Researcher: The target is a metal-sensitive transcriptional repressor from Eubacteriales: MAEHAEAAKPDAAEKKAEHKEGKPCCCHKKKERSEKEYKDLIHRLNRIEGQIRGIRNMVEQDAYCPDILIQVAAANAALNSFNKVLLGNHLRTCVANDIREGHDETIDELLKVLQRLMK

The starting design is a 65-residue minibinder: GEREKKLERMRELLEFMKDYMQEWKIEILEELIQELEENGASERKLRKVLKFFEEEAEEIKKELQ

Modelled complex:
């Protein structure tokens, strides 16, 4: 639960979104994201929030169960798409860098996360 | 070589797994294999990831029973 704080200090707001070369991060619980990636992730989460509120409203209005489940399926699809974008970027940045540098920590963490997602 | 054999085995296992998993997970695993190959993953990393593929394929076989 209490993950530790970043060993490196937090960066100032999102002003670093345009930098051309990502920095490797070994002491991370934080990751630098481009501004474009950040905005896309937040936009996706905002849409999912709306979908969850819609499902809640359907329950409150006693909507027909299959109609609710169709909306749940749509919310699941949106979360899966979010997962793909998030993990895809992580693979191309942090994981690729650790593979090149011969470190194992990012691979070990990735495999544990993947194992949990496969269940 | 040995590296290429491990990468090919991962692809074979993924091909088996494709019929039993969501497409976004297949895409992530394909990209993982590509990153291992392109970035010159060590033999130790290749064995570790290959073991993950083997265990996941075995879990799928177990659920089919």
């Amino acid at each position: 639960m209490a993950e530790h704080a970043e060993a490196a200090k937090p960066d100032a707001a999102e002003k670093k979104a345009e930098h051309k070369e990502g920095k490797p991060c070994c002491c991370h619980k934080k990751k630098e994201r481009s501004e474009k990636e950040y905005k896309d992730l937040i936009h996706r989460l905002n849409r999912i929030e709306g979908q969850i509120r819609g499902i809640r409203n359907m329950v409150e209005q006693d909507a027909y169960c299959p109609d609710i489940l169709i909306q749940v399926a749509a919310a699941n699809a949106a979360l899966n798409s979010f997962n793909k974008v998030l993990l895809g970027n992580h693979l191309r940045t942090c994981v690729a860098n650790d593979i090149r540098e011969g470190h194992d920590e990012t691979i070990d963490e990735l495999l544990k996360v993947l194992q949990r997602l496969m269940k | 070589g040995e590296r290429e054999k491990k990468l090919e085995r991962m692809r074979e296992l993924l091909e088996f797994m494709k019929d039993y998993m969501q497409e976004w997970k297949i895409e992530i695993l394909e990209e993982l294999i590509q990153e291992l190959e392109e970035n010159g993953a060590s033999e130790r990393k290749l064995r570790k990831v290959l073991k993950f593929f083997e265990e996941e394929a075995e879990e799928i076989k177990k659920e089919l029973q």

Where do they meet?

Modeller: The binder's second and third helices lie against a mostly helical stretch of the target, from N80 to K119. The target offers nonpolar side chains there, including L87, L91, I99, I107, L110, L111, L114 and M118, alongside charged K84, R92, D104 and D108. Every structure and binding outcome here is a prediction drawn from a modelled interface, not a measurement. Each round is compared with the reference, the best design so far.

Researcher: What does E35V do? In the binder's second helix, E35 only grazes target L91, R92, A96 and I99.

Modeller: It is predicted to improve binding, and the mutation enters the reference. Valine settles against L91 and A96. A compact nonpolar side chain probably suits this patch better than a carboxylate, which is costly to remove from water.

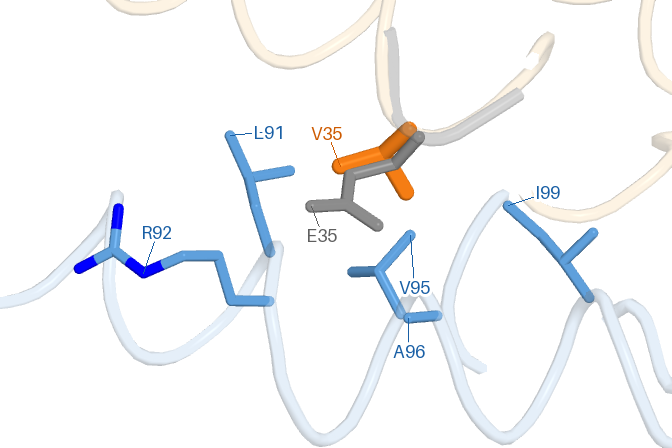
E35V near target L91, R92, V95, A96 and I99, with the old side chain gray, the new one orange and target residues blue. The close-ups each come from a single predicted structure, whose polar contacts are dashed; a bond that most other predictions lack is treated as absent in the text.

Researcher: And I28K/V35L? In that helix, I28 rests on target K84, L87 and L91, and V35 on L91 and A96.

Modeller: The pair is predicted to impair binding, so the reference stays. K28 keeps the same neighbors, while L35 loses A96. Binder L36 gains target I99, but W24 loses its hydrogen bond to target N80, and E31 its salt bridge to target R92. A charge among leucines may be costly, or leucine may fit poorly at 35; the effects cannot be separated.

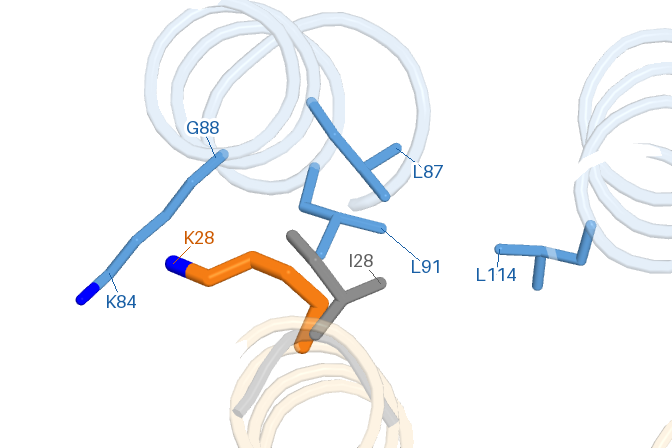
I28K beside target K84, L87, G88, L91 and L114.

Researcher: Binder E27, also in the second helix, lies against target K84 and forms a salt bridge with it. What about E27D?

Modeller: Predicted binding is essentially unchanged, and E27 stays. Aspartate preserves both interactions, suggesting that the flexible lysine can accommodate a shorter partner.

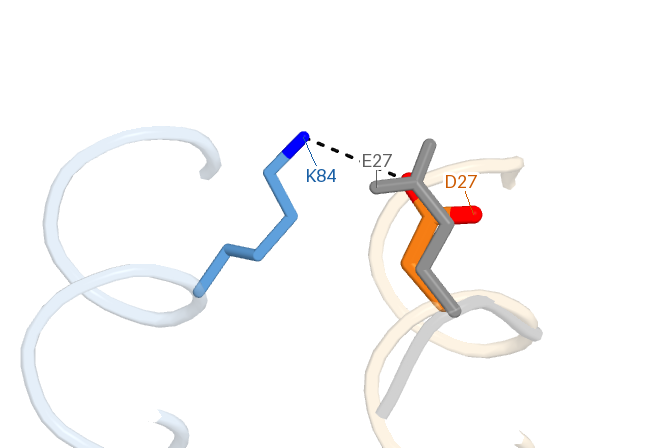
E27D next to target K84.

Researcher: In the binder's third helix, R44 forms a salt bridge with target D104. How does R44K fare?

Modeller: It is predicted to bind about as well, and is not adopted. Lysine only brushes D104, so this bridge seems to contribute little.

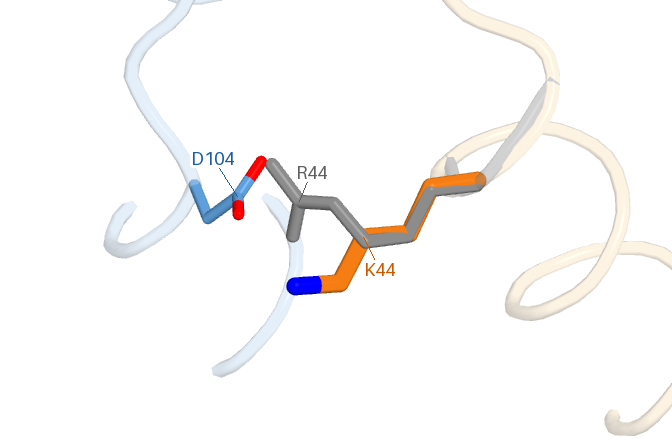
R44K beside target D104.

Researcher: What happens with L32Y/V35R? From the second helix, L32 touches target L91 and L110, while V35 touches L91 and A96.

Modeller: This is predicted to impair binding severely and is dropped. Y32 keeps its neighbors and adds target L114, and binder L36 reaches target I99. R35, however, leaves the nonpolar patch for target R92, putting like charges together. Repulsion is a plausible cause, though tyrosine's bulk may also contribute.

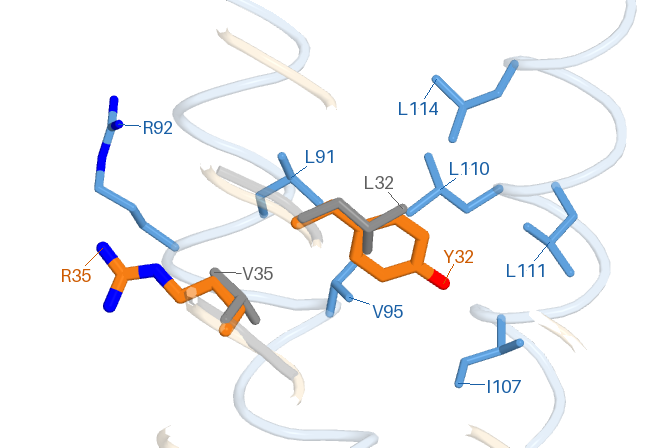
L32Y/V35R among target L91, R92, V95, I107, L110, L111 and L114.

Researcher: And Q22F/W24R? Binder Q22, in a loop, skims target N80. W24, in the second helix, hydrogen-bonds to N80 and lies across N80, N83 and K84.

Modeller: The mutations are predicted to impair binding greatly, and neither is kept. No reliable bound arrangement emerges, so there are no new contacts to interpret. Losing tryptophan's broad ring may matter, but its effect is not isolated.

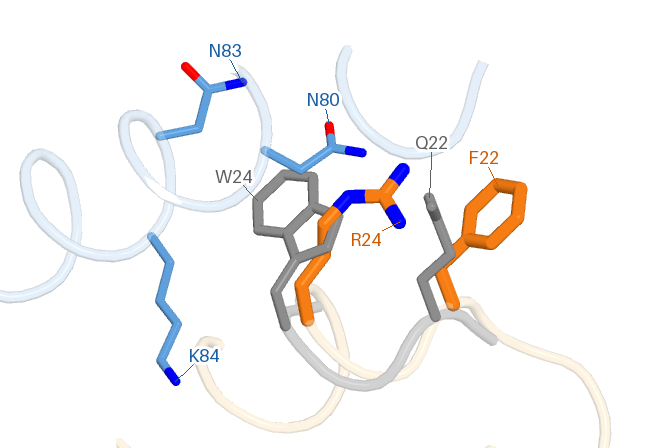
Q22F/W24R with target N80, N83 and K84.

Researcher: What about N39I/E59Q? In the second helix, N39 contacts target A96, I99 and R100, hydrogen-bonding to R100. In the third, E59 scarcely reaches target K119.

Modeller: Together they are predicted to impair binding sharply, so the reference stands. I39 retains the neighbors, but its side chain cannot hydrogen-bond, and Q59 has no lasting target contact. Binder K48 gains target L111, while L32 loses target L110. The missing bond to R100 is a likely factor, although E59Q could share responsibility.

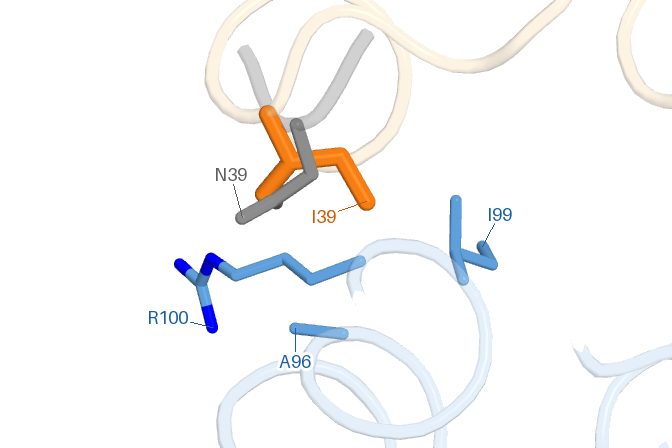
N39I near target A96, I99 and R100.

Researcher: Binder E31, in the second helix, leans on target L91 and R92, with a salt bridge to R92. What does E31T do?

Modeller: It leaves predicted binding about level and is not carried forward. Threonine touches both residues without the bridge, which suggests the charge pair is dispensable.

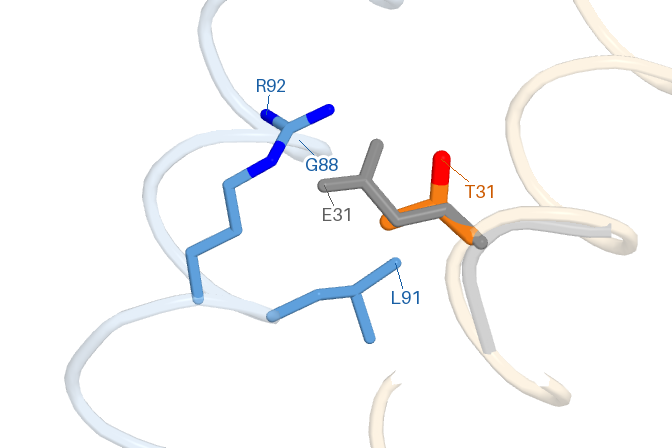
E31T beside target G88, L91 and R92.

Researcher: And E31Y, replacing that same glutamate against L91 and R92?

Modeller: No appreciable change in binding is predicted, so E31 remains. Tyrosine gives up the bridge, keeps both neighbors and adds target G88. The position apparently has room for quite different sizes.

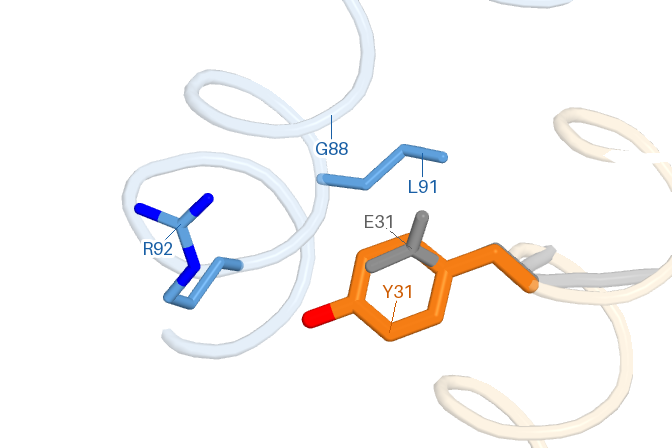
E31Y beside target G88, L91 and R92.

Researcher: How does K45M/E56Q fare in the third helix? K45 contacts target I99, D104 and I107, with a salt bridge to D104 and a hydrogen bond to the H103 backbone. E56 rests on target M118.

Modeller: The pair is predicted to improve binding, and both join E35V in the reference. M45 gives up those polar bonds and nestles among I99, G102, D104 and I107, while Q56 only grazes M118. Binder K48 gains packing against target I107 and D108, though W24 and K25 lose hydrogen bonds to target N80 and the L117 backbone, respectively. Methionine's flexible, uncharged chain plausibly suits the two isoleucines, but neither mutation can be credited alone.

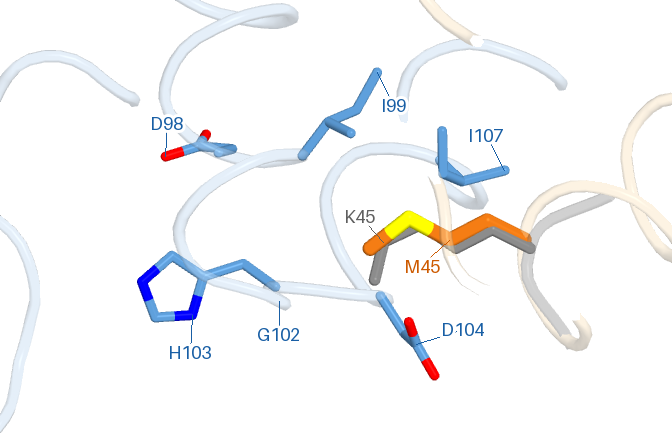
K45M among target D98, I99, G102, H103, D104 and I107.

Researcher: What about Q22E/R44K? The binder's loop residue Q22 lightly touches target N80, and R44 pairs with target D104.

Modeller: Predicted binding holds steady, and neither is adopted. E22 remains marginal, while K44 this time lies against D104 and keeps the salt bridge. Binder K25 gains a hydrogen bond to the target's K119 backbone, and Q56 one to target Q115. The contacts do not explain why these additions bring no benefit.

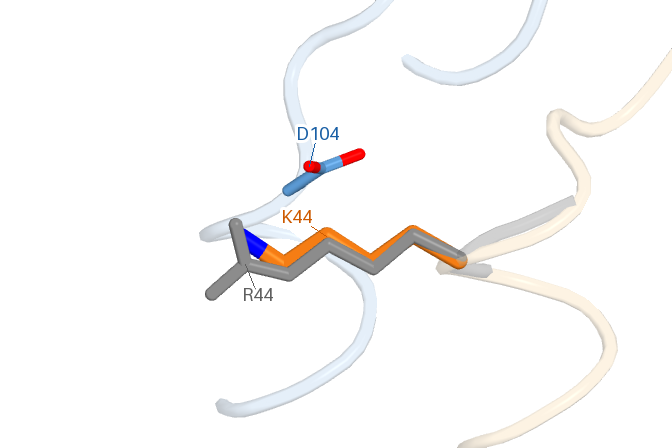
R44K next to target D104.

Researcher: Binder L32 sits against target L91 and L110. What does L32W do?

Modeller: It is predicted to impair binding, so leucine stays. Tryptophan keeps both contacts and adds target L111 and L114, while binder L36 reaches target I99. Contacts alone do not explain the setback. The large ring may strain the fit between helices, which would also be consistent with the round containing L32Y.

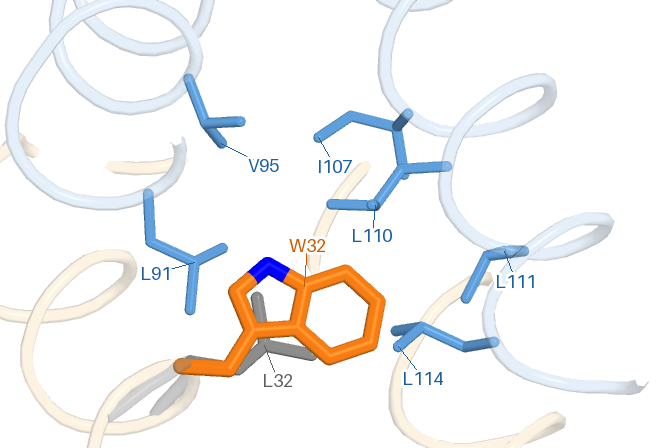
L32W among target L91, V95, I107, L110, L111 and L114.

Researcher: And E31K? It reverses the charge of the glutamate that touches target L91 and bridges to R92.

Modeller: Binding is predicted to be much the same, and the reference is unchanged. Lysine loses the bridge and only skims target G88 and L91, while binder W24 regains its hydrogen bond to target N80. As with threonine and tyrosine, the bridge appears unnecessary.

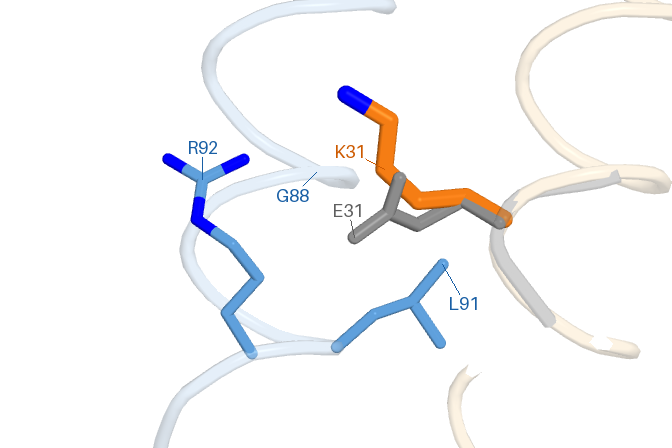
E31K near target G88, L91 and R92.

Researcher: What does E27D do in the current reference, where E27 still lies against target K84 and pairs with its charge?

Modeller: It is again neutral for predicted binding and is not kept. D27 maintains the contact and salt bridge, so either acid seems to serve.

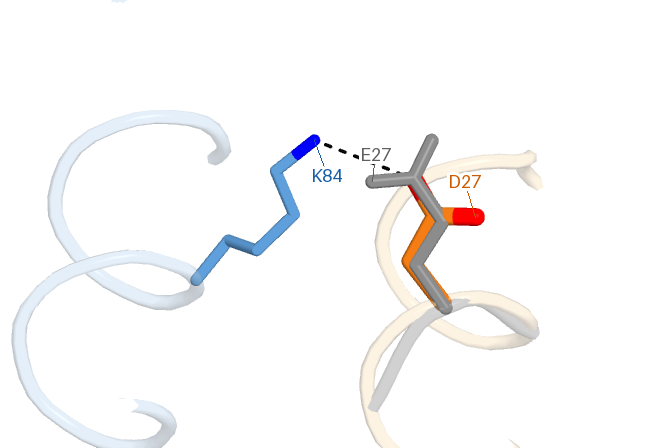
E27D with target K84.

Researcher: How about E31D/F52I? E31 contacts target L91 and R92, while F52, in the third helix, covers target L111, L114 and Q115.

Modeller: This combination is predicted to impair binding and is set aside. D31 retains only the salt bridge to R92, and I52 loses L114. Binder M45 and K48 both lose target I107, although W24 gains target L117. Given the tolerance at 31, isoleucine's shorter reach is the likelier cause, but that remains an inference.

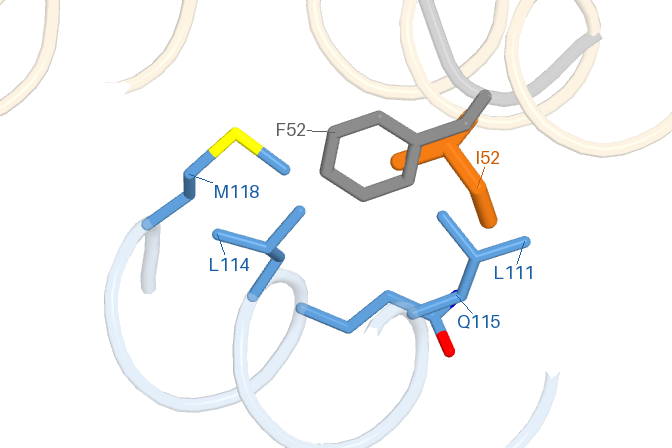
F52I beside target L111, L114, Q115 and M118.

Researcher: And I28M? In the reference, binder I28 touches target K84 and L87.

Modeller: The prediction is for similar binding, so I28 stays. Methionine keeps both contacts and adds target G88, and binder W24 recovers its hydrogen bond to target N80. Another nonpolar chain of similar size apparently does the same job.

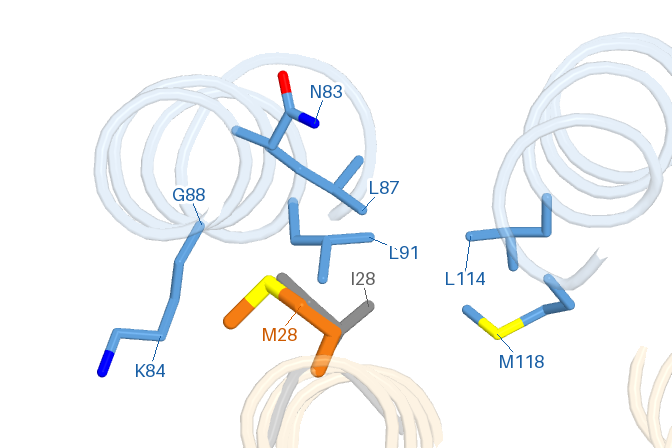
I28M among target N83, K84, L87, G88, L91, L114 and M118.

Researcher: Which design is best overall?

Modeller: The one carrying E35V/K45M/E56Q, which together are predicted to improve binding greatly over the start, with a confidently modelled interface. Its sequence is: GEREKKLERMRELLEFMKDYMQEWKIEILEELIQVLEENGASERMLRKVLKFFEEQAEEIKKELQ

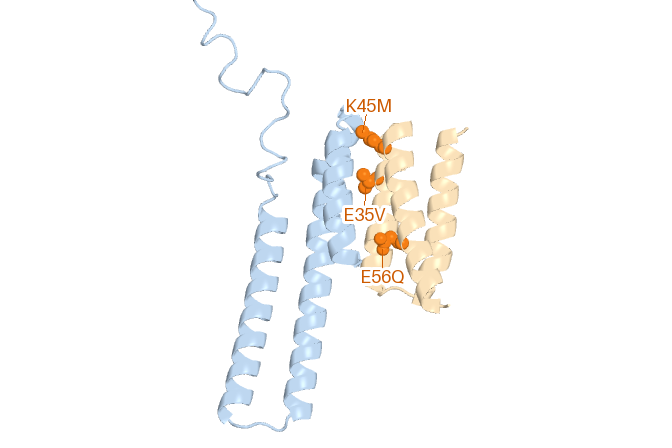
The final complex, with the target pale blue, the binder pale orange and the side chains changed by E35V/K45M/E56Q as orange spheres.

Researcher: What does this target want from a binder?

Modeller: The predictions favor nonpolar side chains sized to fit its helical surface. The clearest cases are compact valine at binder position 35, against target L91 and A96, and leucine rather than a large ring at 32, against L91 and L110. Isoleucine or methionine serves at 28.

Paired mutations lend less direct support to binder M45 near target I99 and I107, accompanied by Q56. They also favor keeping aromatic W24 over target N80 to K84, aromatic F52 against target L111 and L114, and N39 hydrogen-bonded to target R100. There is more freedom at the salt bridges: binder 27 accepts either acid, 44 accepts arginine or lysine, and 31 tolerates even charge reversal.

The predictions argue against extra bulk at 32 and, more tentatively, against positive charge at 28 or at 35 beside target R92. They reward a suitable fit more reliably than additional contacts.